The starting design was a 227-residue antibody Fv, and it could not be placed with confidence anywhere on its target, the bacterial nucleoid-associated protein CBD38_00230.

Target sequence: MADLKNIMAAAQRMQEGIKEAQDKLKQQRVDINVGANAVKLTMQGDYKIENLEIDASARQHPDLTKMIISAVNQGIEKVTDNQKKQILELAKDINMDDVTGGEDSSE

Starting Fv: VH: EVQLVESGGGLVQPGGSLRLSCAASGFTFSILSMHWVRQAPGKGLEWVASILWDFGLGYYADSVKGRFTISADTSKNTAYLQMNSLRAEDTAVYYCARLALAPGSKPFYWGQGTLVTVSS VL: DIQMTQSPSSLSASVGDRVTITCRASQSIRRSLAWYQQKPGKAPKLLIYSATSLESGVPSRFSGSRSGTDFTLTISSLQPEDFATYYCQQIGLISTTFGQGTKVEIK

Modelled complex:
Amino acid sequence: MADLKNIMAAAQRMQEGIKEAQDKLKQQRVDINVGANAVKLTMQGDYKIENLEIDASARQHPDLTKMIISAVNQGIEKVTDNQKKQILELAKDINMDDVTGGEDSSE
Amino acid sequence: EVQLVESGGGLVQPGGSLRLSCAASGFTFSILSMHWVRQAPGKGLEWVASILWDFGLGYYADSVKGRFTISADTSKNTAYLQMNSLRAEDTAVYYCARLALAPGSKPFYWGQGTLVTVSS
Amino acid sequence: DIQMTQSPSSLSASVGDRVTITCRASQSIRRSLAWYQQKPGKAPKLLIYSATSLESGVPSRFSGSRSGTDFTLTISSLQPEDFATYYCQQIGLISTTFGQGTKVEIK
């Protein structure tokens, strides 16, 4: 018989693991380079843009706006992929028996 | 009185789009994730997509990546499956399922399904 | 990714027979496995959860067992209403995997 205390403790461990993953993700950064160094962008794991550099030779480029949009979109995609990978790794370690209230309360 | 109700199924031409909804009602435990599982006529059960409820992150089977998008409105306890670029092989009954904290009972709970037919 | 190998794909048996259906997981899933019965036109019906626990209202002739990554559903004395297809399911947080199914036909 799985009791309510064990199930609640397993739920708390899962919530803590998810929060730790969120905190770790906020500390990560990705670097994006578009147009052979024409536009460089650094994005934090919470999607904030930390730095945007536009090479002097690119500042009058007719496609500058498109390059910036591309850099931002690539950054968003990469941060999102990192989130999915970290949650996937967490999911591999989660003991679903504890969450589902299975019968085995033995250690 | 807990229910999962799928809606939005129907007949659509190849290349078309449909949006399925899965509404949870009644008293529910904390939802961990919501899932879509489909079954083509005469075939087995196939996982399609899942959404991690609190994070809004979607995960997809290879057969639907790029075409389907799972999302959620947690204020309405509702998950959605946006299906684009539909193909004949997407014809199936689509079941919604909920994974939740459920002391002493079944945490993985199924709806009754909604039929999607992709045909000219 | 976890693969579930279910066998046999079909079987024929007489009323009263003992029927055994197996699933093997490609890696440890501990007891995060469920067994379902499905009749045409109906959603899957839960029989066994947490590998061995009988769902409420399910006849006691159904049982589940586990040895490592090998899982077995047993019907101790097959009844006419047991004509159906049976599936095993690995339950995960961000995905779920099903066996290919076993069609049980009554002779």

Every structure and binding effect here was computed, and none was measured. Numbering runs sequentially along each chain rather than following an antibody scheme. Each swap was made on the best design so far, called the parent.

## Trial 1: light-chain S50->N

This swap replaced a small hydroxyl side chain in CDR-L2 with a longer amide. With the parent unplaced, S50 had no contacts to assign. As modeled, the change appeared to leave binding about the same, and it was not kept. The variant had no reliable placement either, so there was little to learn about the position.

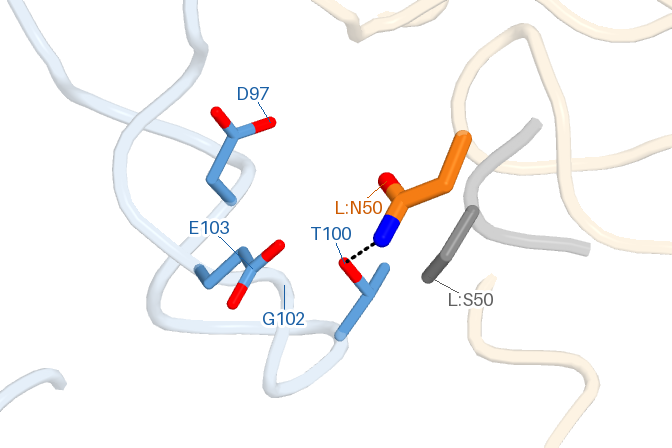
Light-chain S50->N near target D97, T100, G102 and E103, with the old side chain in gray, the new one in orange and target residues in blue. In every panel, a dashed line is a polar contact in that particular model; some don't hold up in repeat predictions, and the text doesn't count them.

## Trial 2: heavy-chain S105->V

S105 in CDR-H3, also without assignable contacts, became a branched, hydrophobic valine. For this variant, predicted affinity held steady. The Fv still found no convincing seat on the target, and serine stayed.

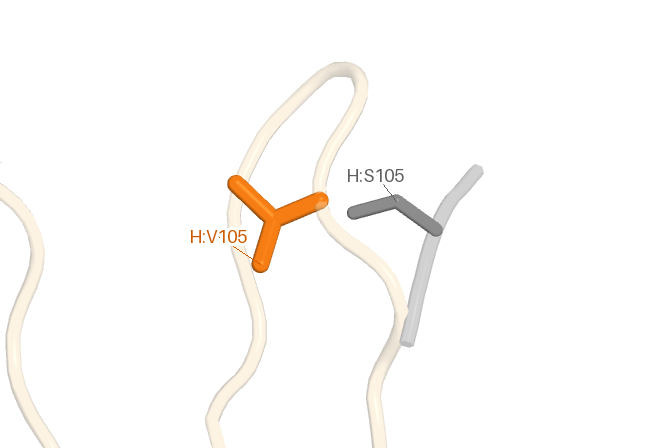
Heavy-chain S105->V, with no target residue close enough to draw.

## Trial 3: heavy-chain K106->A

This swap cut a long, positively charged CDR-H3 side chain, whose partners were unknown, back to a methyl group. The prediction flagged it as probably tighter than the parent, and it was carried forward.

The complex now had a readable pose, although A106 itself made no consistent contact. Removing lysine's bulk or charge may have let the loop approach the target.

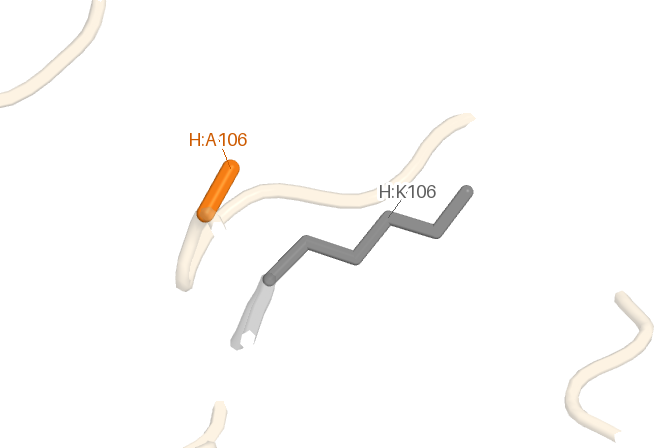
Heavy-chain K106->A, with no target residue within drawing range.

## Trial 4: heavy-chain F55->N

F55 in CDR-H2 rested against target I18 and Q22, and the swap exchanged its ring for a small polar amide. The variant was predicted to come out behind the parent and was dropped.

With asparagine, the Fv could no longer be placed reliably. The ring probably served as an anchor, covering a hydrophobic spot on the helix that an amide would cover poorly.

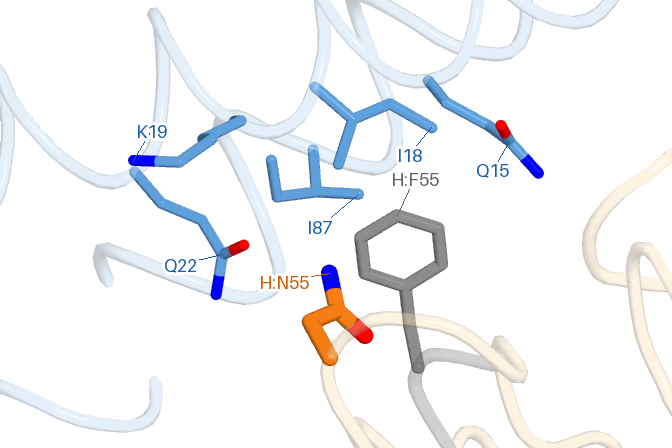
Heavy-chain F55->N beside target Q15, I18, K19, Q22 and I87.

## Trial 5: heavy-chain S105->G

S105 had no lasting contact with the target, and this swap removed its side chain altogether. Glycine at this spot in CDR-H3 strongly favored predicted binding, and the variant became the parent.

The G105 backbone formed a hydrogen bond to target T100. Elsewhere in the heavy chain, L32 gained packing on target A11 and Q15, F29 moved from target L4 to M8, and L101 let go of target A11 and V99. Glycine takes little room and allows backbone angles that other residues resist, which likely let the loop settle against T100.

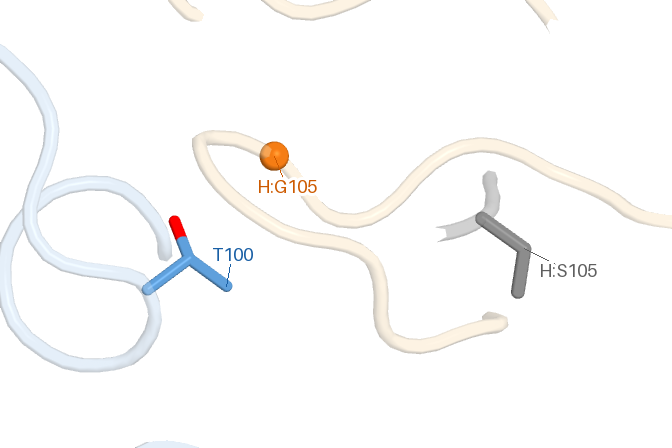
Heavy-chain S105->G near target T100, with the old binder laid onto the new pose.

## Trial 6: heavy-chain L57->F

L57 in CDR-H2 sat against target K84, I87 and L88, and was swapped for a larger, aromatic residue. In the model this appeared to impair binding severely, so leucine stayed.

F57 touched target Q83, K84 and I87 but not L88. Heavy-chain G58 and Y59 gained hydrogen bonds to target K84, while heavy-chain L32 lost target A11 and Q15, and heavy-chain F29 slid back to target L4. The ring seemed to disturb the wider fit by more than the new bonds could repay.

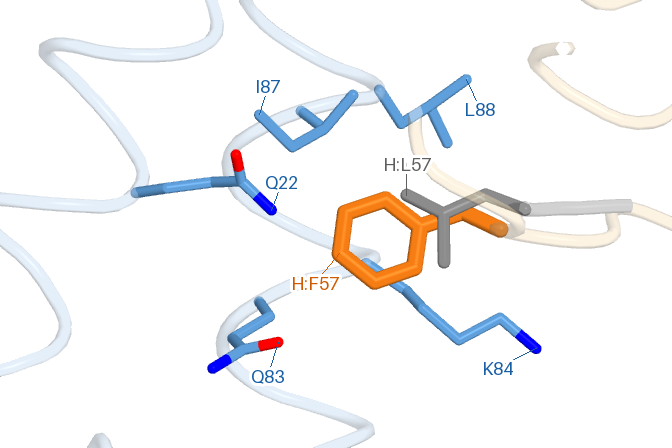
Heavy-chain L57->F among target Q22, Q83, K84, I87 and L88.

## Trial 7: heavy-chain S30->I

S30 in CDR-H1, which had no regular partner on the target, became isoleucine. Computed affinity stayed about level, and the parent was retained.

I30 did pack against target M8 and Q12. The added contact brought no clear benefit, perhaps because this patch contributed little to holding the complex together.

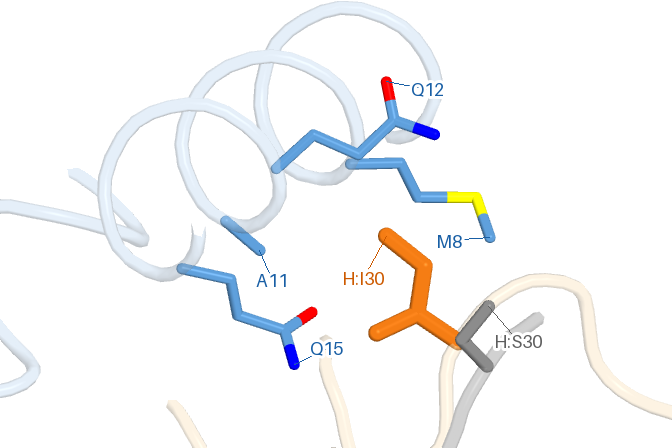
Heavy-chain S30->I beside target M8, A11, Q12 and Q15.

## Trial 8: light-chain I94->L

I94 in CDR-L3 lay against target L88, A91 and K92. The swap to leucine kept its size but moved the branch point. It was flagged as probably looser than the parent in the prediction, and was set aside.

L94 touched the same three residues, and heavy-chain L52 picked up target A91. However, heavy-chain Y59 lost its hydrogen bond to target K92, and heavy-chain L32 and P103 came off target A11 and I7, respectively. Even this small change of shape apparently spread across the interface.

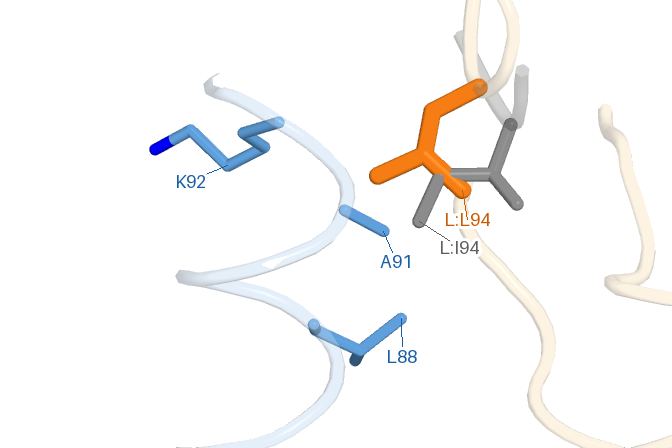
Light-chain I94->L against target L88, A91 and K92.

## Trial 9: heavy-chain F55->S

In this parent, F55 covered target I18, K19 and Q22. With serine in its place, the design was expected to finish far behind, and the swap was discarded.

S55 held no stable contact, and the pose shifted. Serine was probably too short and polar to replace a ring lying across isoleucine and the carbon-rich stems of lysine and glutamine.

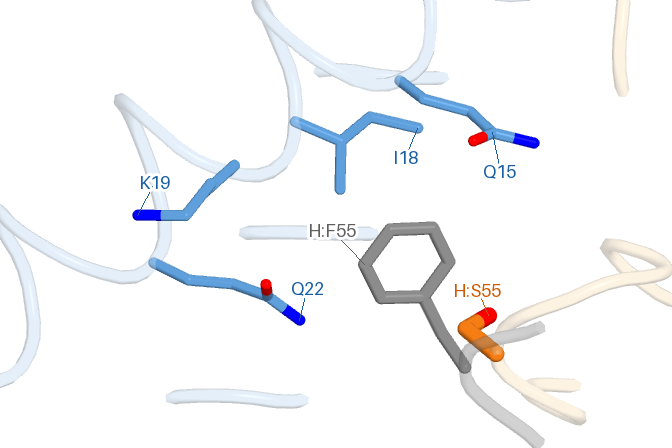
Heavy-chain F55->S near target Q15, I18, K19 and Q22.

## Trial 10: heavy-chain F29->S

F29 in CDR-H1 leaned on target M8, and here too a ring was exchanged for serine. The swap favored modeled binding and joined heavy-chain A106 and G105 in the parent.

S29 only grazed M8, so the contacts did not explain the gain. One possibility is that the smaller residue let CDR-H1 sit more comfortably.

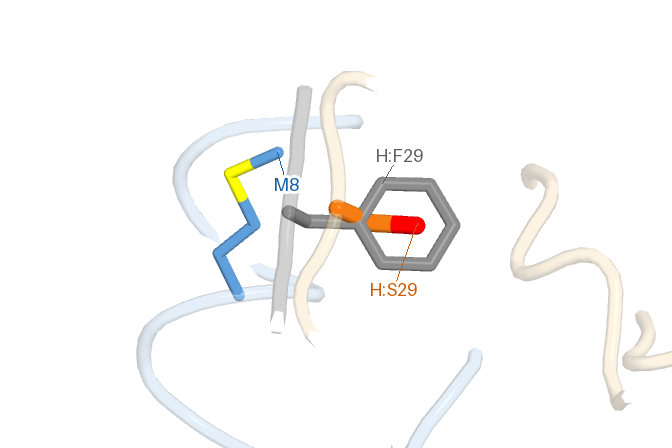
Heavy-chain F29->S next to target M8.

## Trial 11: heavy-chain G105->K

G105, bonded through its backbone to target T100, received a long, charged side chain. Modeling indicated that lysine greatly impaired binding, and glycine stayed.

K105 found no steady partner, and neighboring G104 also lost its backbone bond to T100. Heavy-chain L32 and F55 lost target A11 and K19, respectively. New packing of heavy-chain L101 on target A11 and light-chain L93 on target I94 did not compensate. This supported the idea that close approach to T100 depended on glycine here.

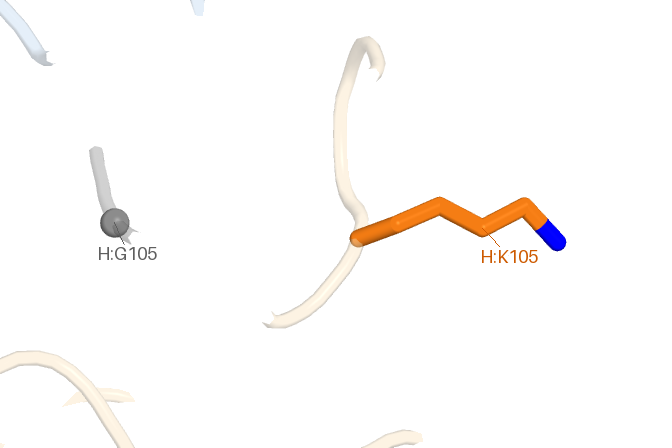
Heavy-chain G105->K, with the old binder laid onto the new pose and no target residue near enough to draw.

## Trial 12: heavy-chain F55->N

The asparagine swap was repeated on the current parent, where F55 contacted target I18, K19 and Q22. Predicted affinity declined sharply, and the parent stood.

Once again the Fv lost any dependable placement. The improvements in CDR-H1 and CDR-H3 had apparently not made the ring dispensable.

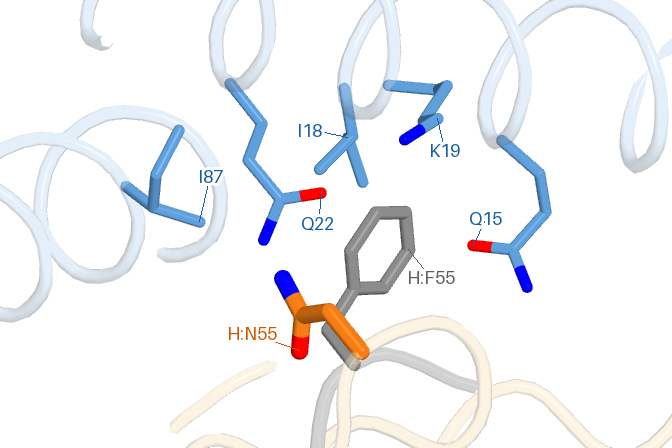
Heavy-chain F55->N near target Q15, I18, K19, Q22 and I87, with the variant laid onto the earlier design's pose.

## Trial 13: heavy-chain A102->G

A102 in CDR-H3 only brushed target I7 and T100, and the swap removed its methyl group. The prediction marked the variant as probably much looser, so it was not kept.

G102 made only a glancing contact with target L4. Further along the loop, P103 lost target I7, and both G104 and G105 lost their hydrogen bonds to target T100. Alanine likely helped hold the loop's shape, whereas glycine here allowed too much freedom.

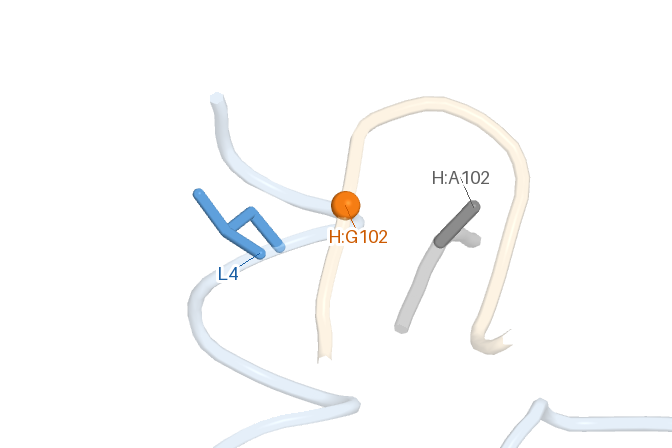
Heavy-chain A102->G near target L4, with the old binder laid onto the new pose.

## Trial 14: heavy-chain F55->T

This time the ring spanning target I18, K19 and Q22 gave way to a small, branched threonine. The variant was predicted to trail the parent by a wide margin and was dropped.

T55 packed against Q22 and made a backbone hydrogen bond to it, but no longer reached I18 or K19. Heavy-chain D54 lost its bond to target Q15, and heavy-chain Y59 lost both its bond and its packing with target K92. As with asparagine and serine, a small polar residue seemed unable to replace the broad hydrophobic face.

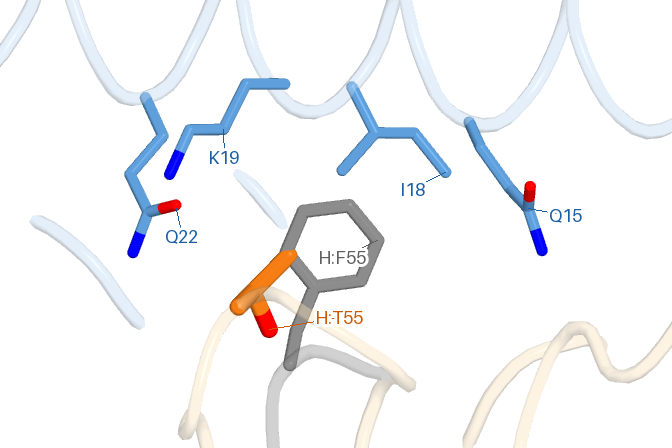
Heavy-chain F55->T beside target Q15, I18, K19 and Q22.

## Trial 15: heavy-chain L57->F

Phenylalanine was tried again at L57, now with heavy-chain S29 present. The leucine still touched target K84, I87 and L88. The swap disfavored computed binding and was not adopted.

F57 kept all three contacts this time, but heavy-chain F55 lost target Q22. In both backgrounds the larger residue cost contacts elsewhere, suggesting that leucine already suited the available space.

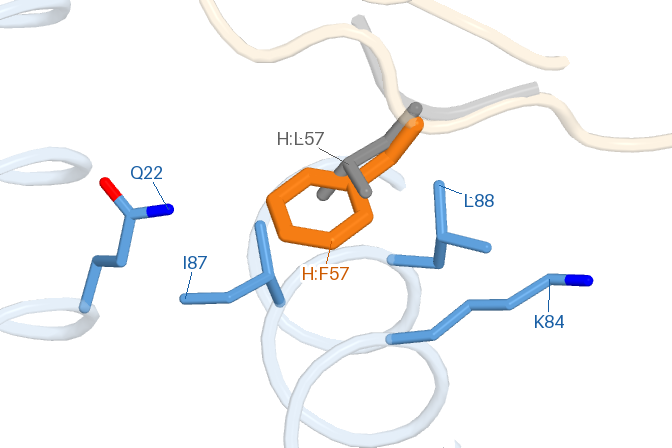
Heavy-chain L57->F with target Q22, K84, I87 and L88.

## Trial 16: light-chain R31->F

R31 in CDR-L1 made a backbone hydrogen bond to target D97 and lay against target G102 and E103. When phenylalanine was modeled there, binding appeared to suffer badly, and arginine stayed.

F31 had no persistent contact and the pose moved. Light-chain R30 lost its packing on target N95, as did heavy-chain L32 on target A11. This acidic stretch of the target probably suited a flexible, positive side chain much better than a neutral ring.

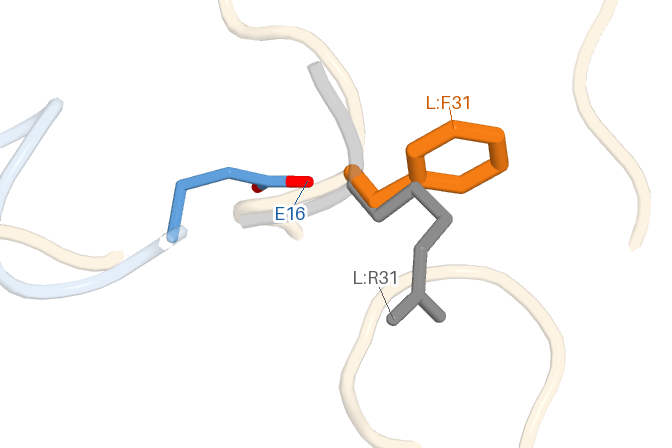
Light-chain R31->F near target E16, with the old binder laid onto the new pose.

## Trial 17: heavy-chain G104->T

G104 in CDR-H3 shared a backbone-to-backbone hydrogen bond with target T100 before the swap to threonine. Predicted affinity fell steeply, and the parent was unchanged.

T104 made no lasting contact, and heavy-chain L32, F55 and P103 lost target A11, Q22 and I7, respectively. A side chain branching so near the backbone likely prevented the turn that glycine allowed.

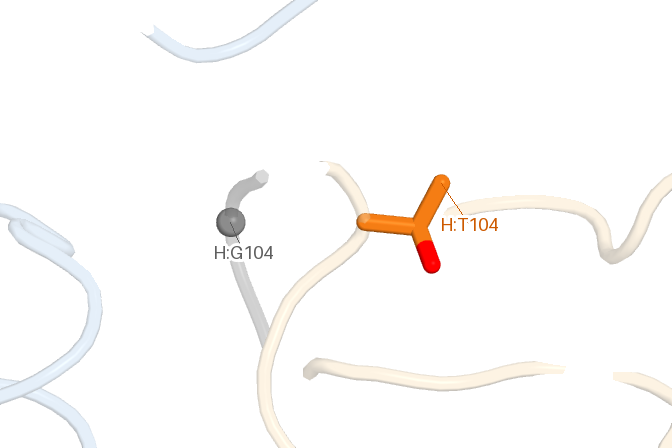
Heavy-chain G104->T, with the old binder laid onto the new pose and no target residue close enough to show.

## Trial 18: heavy-chain L101->M

L101 in CDR-H3 rested on target I7 and was swapped for the longer, more flexible methionine. The variant was flagged in the prediction as probably far looser, and leucine stayed.

M101 kept I7 and also reached target A11, V99 and T100, so the contacts did not account for the loss. The cost of ordering a flexible side chain may have contributed.

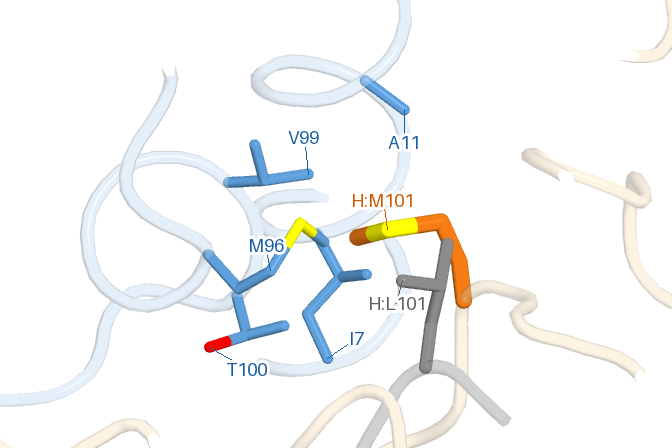
Heavy-chain L101->M among target I7, A11, M96, V99 and T100.

## The final design and what the target wants

The best design was the one from trial 10, carrying heavy-chain F29->S, S105->G and K106->A. It was predicted to bind far better than the start, with moderate confidence in the modeled interface.

Final Fv: VH: EVQLVESGGGLVQPGGSLRLSCAASGFTSSILSMHWVRQAPGKGLEWVASILWDFGLGYYADSVKGRFTISADTSKNTAYLQMNSLRAEDTAVYYCARLALAPGGAPFYWGQGTLVTVSS VL: DIQMTQSPSSLSASVGDRVTITCRASQSIRRSLAWYQQKPGKAPKLLIYSATSLESGVPSRFSGSRSGTDFTLTISSLQPEDFATYYCQQIGLISTTFGQGTKVEIK

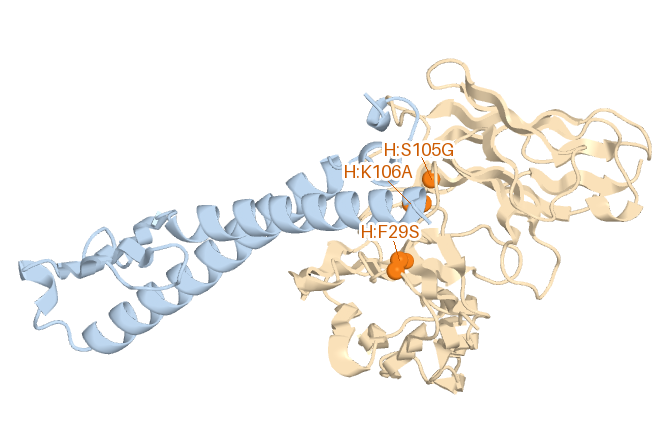
The whole final complex, with the target in pale blue, the binder in pale orange and the side chains that differ from the start as orange spheres.

The predictions favored closely fitted hydrophobic side chains against the target's helices. The clearest case was the aromatic ring of heavy-chain F55 over target I18, K19 and Q22. Branched aliphatic residues were preferred at heavy-chain L57 (on target K84, I87 and L88), heavy-chain L101 (on target I7) and light-chain I94 (on target L88, A91 and K92).

Near target M96 and T100, they favored a compact CDR-H3. Glycines at heavy-chain 104 and 105 supplied backbone bonds to T100, alanine at 106 ended up against M96, and alanine at 102 probably steadied the loop.

The target's acidic stretch was met by positive and polar residues in CDR-L1. Light-chain R31 was strongly preferred over phenylalanine, and light-chain R30 formed salt bridges with target D97, D98 and D104. R30 was never swapped, nor were the contacting heavy-chain L32, D54 and Y59, so their importance rested on the modeled structure alone.

The predictions argued against small polar residues at heavy-chain 55, a ring at heavy-chain 57 or light-chain 31, and added bulk at heavy-chain 104 or 105. Even conservative hydrophobic swaps lost ground, and extra contacts alone were a poor guide to improvement: all three retained swaps made a side chain smaller.